# Side-chain swaps in a minibinder against a MADS-box protein

The target was a MADS-box domain-containing protein from Magnoliopsida.

Target sequence: MGRGRIEIKRIENTTSRQVTFCKRRNGLLKKAYELSVLCDAEVALIVFSSRGRLYEYSNNSSTRLRSCR

Starting binder sequence: GPSIVFELDSDGRLRIILRDPDREVAILVVRKDGIYHIFILAGDRPAVRFTIDANKPDGPRRAVYDVDRNRLRLFQ

Modelled complex:
Amino acid sequence: MGRGRIEIKRIENTTSRQVTFCKRRNGLLKKAYELSVLCDAEVALIVFSSRGRLYEYSNNSSTRLRSCR
Amino acid sequence: GPSIVFELDSDGRLRIILRDPDREVAILVVRKDGIYHIFILAGDRPAVRFTIDANKPDGPRRAVYDVDRNRLRLFQ
């Protein structure tokens, strides 16, 4: 059987920035979870990338916190 | 240049507008007792922290963070 699919990583600066962004995002998510539990607070985390991507987290089904654009 | 606008509406909800993004931005909002605690991570800069208190009608209700100048402006 031949080798499987090869993932191409020829833009290393971009890949390094993507890994750092994910680590920072995950750290903020952990902090948001800790704050929501310890402080009984509504928490929202909103993340934008340079390409306009949006990631959102909220510990409240209420939609009091909004992001746009 | 890039900016982030925070607006408290008439219902006390916080609206966040990201304009002209050119880098990664993360915004953490913690709301307790009608006070919004806001933390901004933009690029490699240290986090910026400020508050908007929905219980204070004559306090700040709008904020604009200028990413390139690292400047926060608060408005009623």

Every structure and outcome below reflects how a prediction model saw the interface, and none was measured in a laboratory.

(1) The starting binder served as the first reference, the best design so far, and received I27V. Its I27, in strand 3, paired through the backbone with target I46. Predicted affinity was essentially unchanged, and the swap was not kept. V27 preserved the pairing, which needs no particular side chain, and also touched target F48.

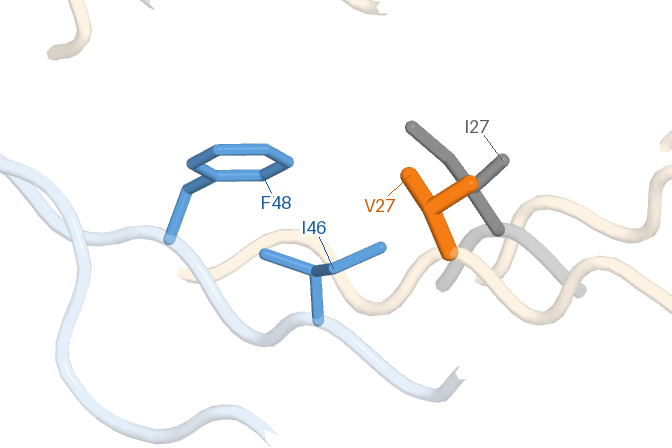
I27V beside target I46 and F48, with the old side chain gray, the new one orange and target residues blue. Throughout, dashed lines are the polar contacts of just the one model drawn; the text counts only contacts that most of the models share.

(2) V29I enlarged a strand 3 residue whose backbone hydrogen-bonded to target A44. Computed binding stayed level, and the reference stood. I29 kept that bond and rested against A44, but the extra methylene apparently added little.

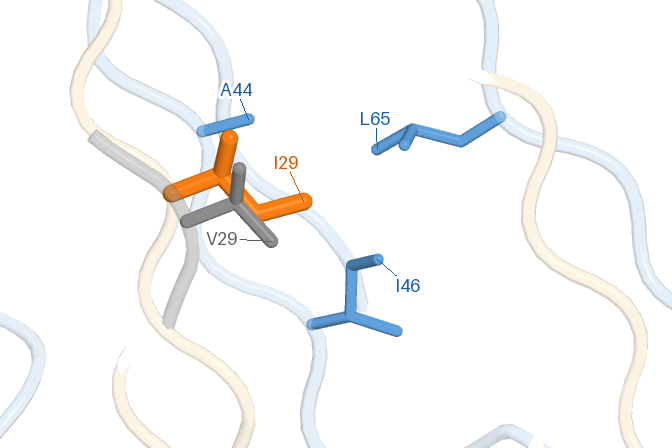
V29I with target A44, I46 and L65.

(3) E24D shortened an acidic loop residue that lay against target F21 and S49. Predicted affinity was higher, and this design became the reference. D24 still touched target F21 and now hydrogen-bonded to both the backbone and the side chain of target S50. The shorter side chain probably placed its carboxylate at a better distance from that serine.

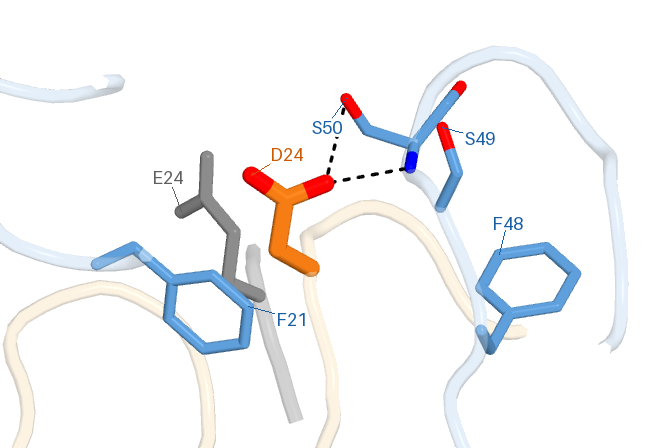
E24D with target F21, F48, S49 and S50.

(4) P21L/F39E changed a loop proline touching target F48 and a strand 4 phenylalanine touching target L28. Computed binding went up, and both swaps were carried forward. L21 and E39 retained those partners, and E39 added a salt bridge to target K31. Glutamate may suit this helix because its methylenes can lie against the leucine while its charge reaches the lysine, although neither swap was tested alone.

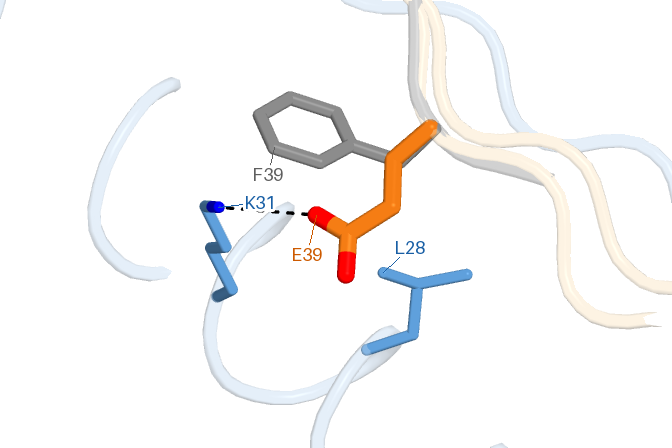
F39E near target L28 and K31, with the old binder superimposed on the new pose.

(5) A26Y/I27R altered strand 3, where A26 touched target F21 and I27 paired with the backbone of target I46. Predicted affinity was far lower, and the pair was dropped. The binder could not be placed reliably, leaving the new contacts unknown. Tyrosine may have crowded target F21, or arginine may have brought charge into nonpolar surroundings.

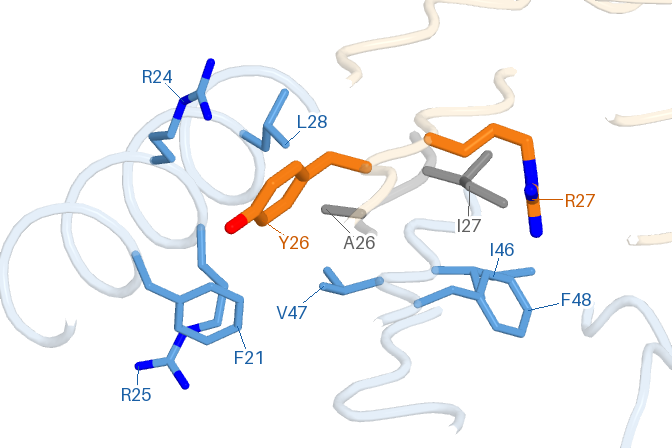
A26Y/I27R with target F21, R24, L28, I46 and F48.

(6) I16V/I17V trimmed neighbors in strand 2. I16 contacted target I46, T63 and L65 and paired with target R64 and R66, while I17 touched target C68. Computed binding held steady, so the isoleucines stayed. The valines preserved all of these interactions except the one with T63, suggesting that smaller hydrophobic side chains sufficed.

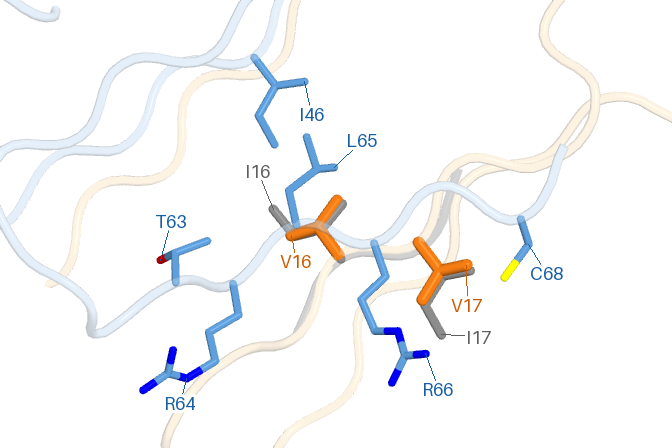
I16V/I17V with target I46, T63, L65 and C68.

(7) R23E reversed the charge of a loop residue that only grazed target F48 and S50. There was no appreciable change in predicted affinity, and the reference remained. E23 was just as peripheral, which probably explains why its charge mattered little.

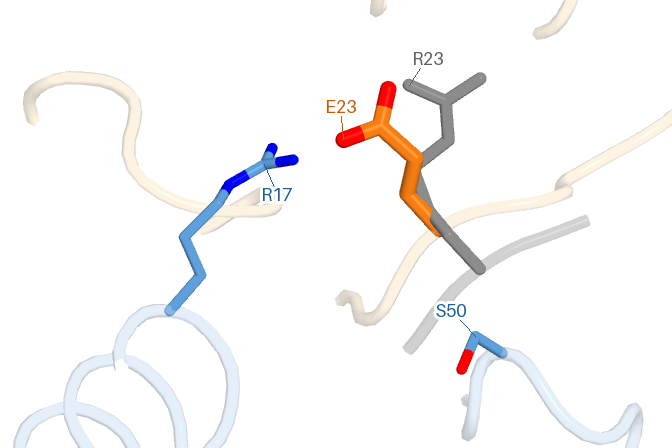
R23E with target R17 and S50.

(8) L18T/P46H combined a strand 2 swap with a loop swap. L18 nestled against target L54 and L65 and paired with target R66 and C68, whereas P46 merely brushed target R24. Computed binding went down, and neither swap was kept. T18 held the backbone pairing and hydrogen-bonded to target S67 but lost the leucine contacts, while H46 stayed marginal. Lost hydrophobic packing is the likelier cause, though the swaps were not separated.

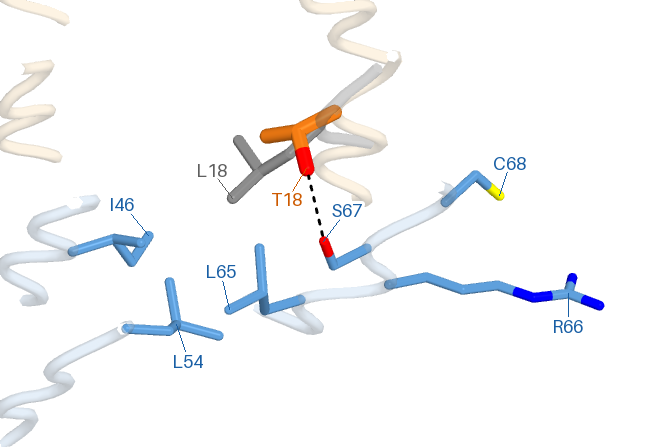
L18T with target L54, L65, R66, S67 and C68.

(9) D24Y replaced the aspartate that touched target F21 and hydrogen-bonded to target S50. The design had far lower predicted affinity and was set aside. Y24 spread across target Q18, F21, S49 and S50 and hydrogen-bonded to Q18, but the bonds to S50 were gone. Broader contact apparently could not replace a well-placed carboxylate.

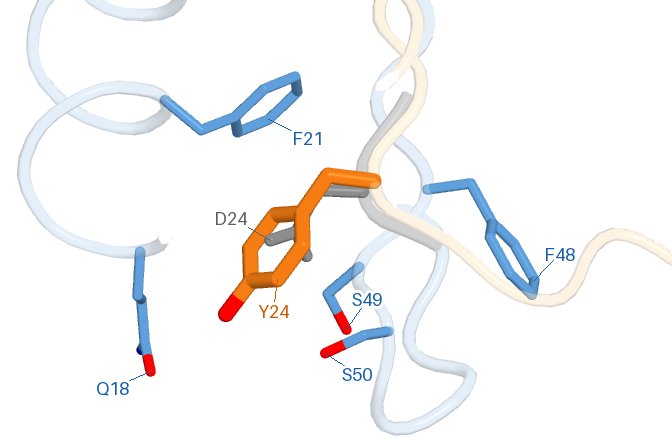
D24Y with target Q18, F21, S49 and S50.

(10) L18R put a charge where leucine had met target L54 and L65. Predicted affinity was lower, so the leucine was retained. The binder shifted, and R18 lay against target F48, without the leucine contacts or the backbone pairing to target R66 and C68. Arginine was probably a poor match for this nonpolar patch.

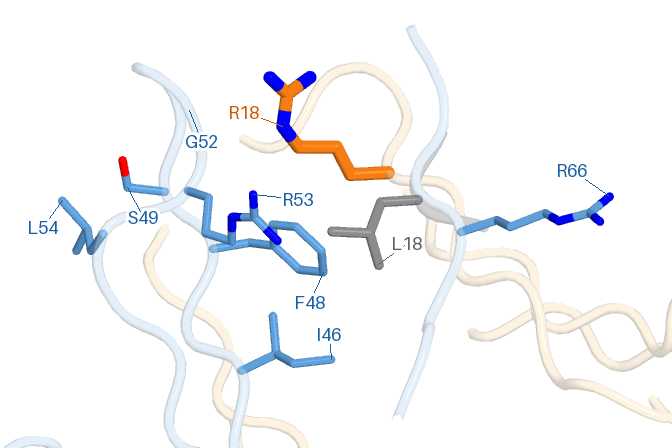
L18R with target I46, F48, L54 and R66.

(11) L18S placed a small polar residue at the same site facing target L54 and L65. Computed binding fell, leaving the reference in place. The pose again moved, with S18 touching target F48 and strand 2 losing backbone bonds to the target. Together with the arginine result, this suggests that the leucine's hydrophobic bulk helped hold the strand in position.

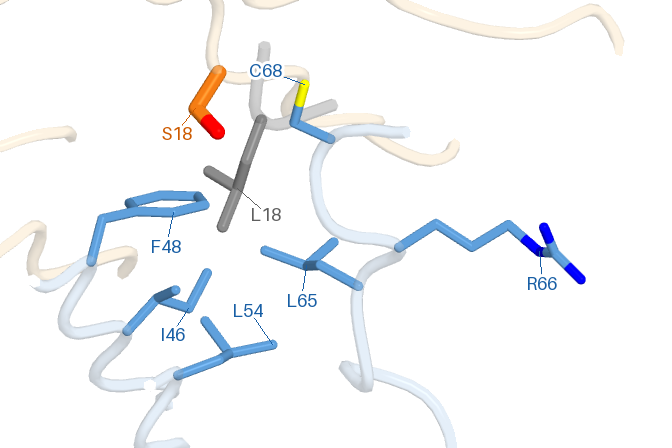
L18S with target F48, L54, L65, R66 and C68.

(12) I27V/P46E changed the backbone partner of target I46 and the proline at the fringe of target R24. Predicted affinity was comparable to that of the reference, which was kept. V27 maintained the pairing. E46 scarcely reached R24 and formed no salt bridge, so the opposite charges probably contributed little.

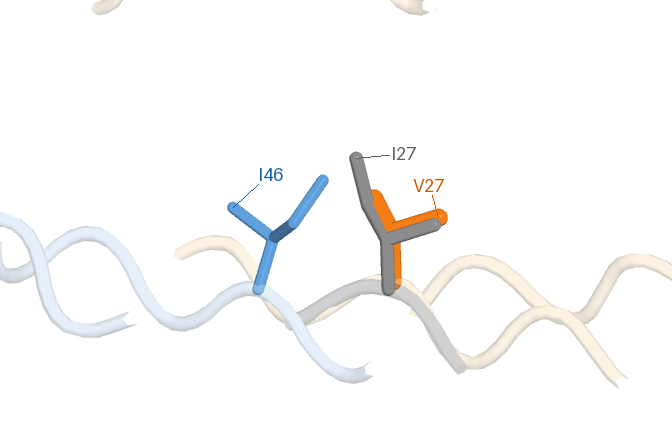
I27V with target I46.

(13) L41N/N70F replaced a strand 4 leucine seated against target F21, R24 and L28, and a strand 7 asparagine with no persistent target contact. Computed binding went down, and both swaps were discarded. N41 only skimmed target R24 and L28, and F70 found no stable partner. Loss of nonpolar contact with the target helix is a plausible cause, but an effect of F70 cannot be excluded.

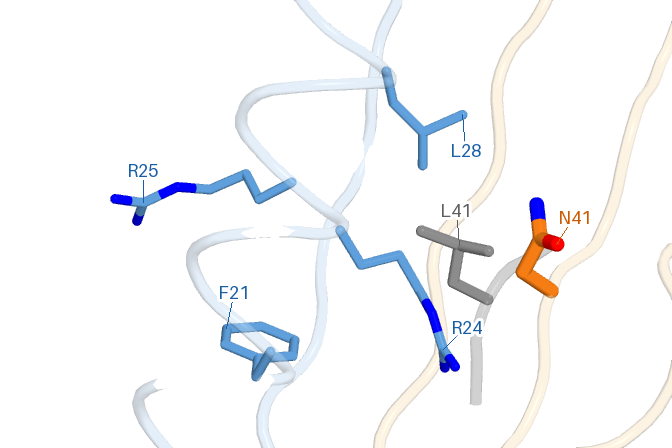
L41N with target F21, R24, R25 and L28.

(14) R15N changed a strand 2 arginine that lay against target R66, itself positively charged. Predicted affinity was higher, making this the new reference. N15 kept the contact without the charge, which probably relieved repulsion. Nearby, binder L18 moved its backbone pairing from target R66 and C68 to S67 and R69, and this may also have contributed.

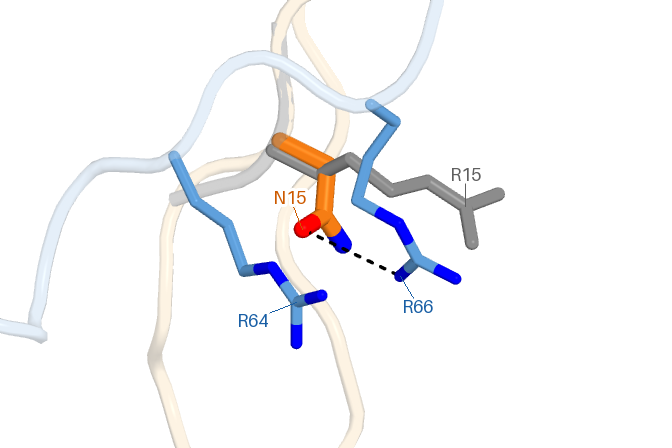
R15N with target R64 and R66.

(15) I16E/R31E introduced glutamates into strands 2 and 3. I16 had contacted target I46, T63 and L65, and R31 had formed a salt bridge with target E42. Computed binding dropped, and the design was not pursued. In a shifted pose, E16 kept only target L65 and lost its backbone pairing, while E31 stayed paired with E42 but faced a like charge. Either the lost packing or the repulsion could account for the result.

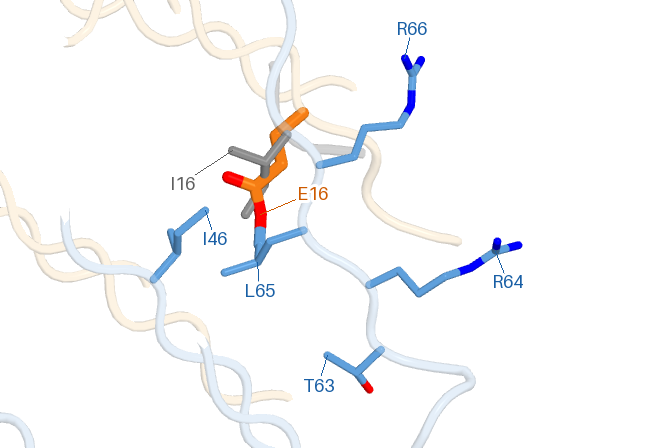
I16E with target I46, T63, R64, L65 and R66.

(16) P46E was made alone, in a reference where P46 touched target N13. Predicted affinity hardly moved, and the proline stayed. E46 made only glancing contact with target R24, consistent with a tolerant position at the edge of the interface.

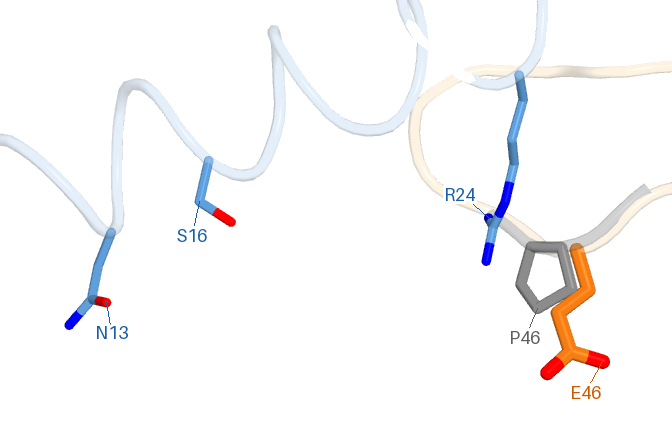
P46E with target N13, S16 and R24.

(17) R19E/D44M changed a strand 2 arginine close to target R69 and a loop aspartate that touched target T20 and hydrogen-bonded to the backbone of target F21. Computed binding was about the same, and neither swap was adopted. E19 formed a salt bridge with R69, while M44 kept the T20 contact but lost the hydrogen bond. The effects may have cancelled, or both may have been small.

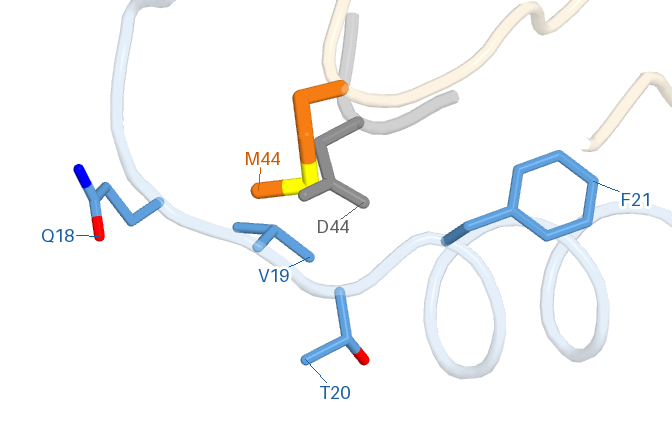
D44M with target Q18, V19, T20 and F21.

Design 14 was the best overall. It carried R15N/P21L/E24D/F39E, its interface was modelled with confidence, and its predicted affinity was far higher than that of the starting binder.

Final binder sequence: GPSIVFELDSDGRLNIILRDLDRDVAILVVRKDGIYHIEILAGDRPAVRFTIDANKPDGPRRAVYDVDRNRLRLFQ

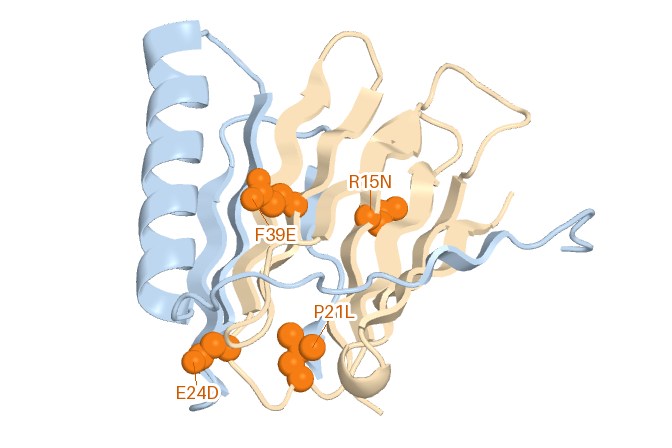
The final complex, with the target pale blue, the binder pale orange and side chains that differ from the start as orange spheres.

Against this target, the predictions favor a binder that pairs its strands with those of the target. Strand 3 ran along target E42 to F48, strand 2 along target S62 to R69, and strand 7 along target E7 to K9. Hydrophobic side chains appear to support this arrangement: isoleucine or valine at binder positions 16, 17, 27 and 29, leucine at 18 against target L65, and leucine at 41 against the target helix.

Among polar residues, the predictions favor aspartate at binder position 24 to engage target S50, and neutral asparagine over arginine at 15 beside target R66. Evidence from paired swaps also supports glutamate at 39 facing target K31, together with leucine at 21, and arginine at 31 facing target E42. Binder positions 23 and 46 tolerated an acidic side chain. The predictions argue against polar or charged residues at 18 and tyrosine at 24, and against the combinations A26Y/I27R, I16E/R31E and L41N/N70F.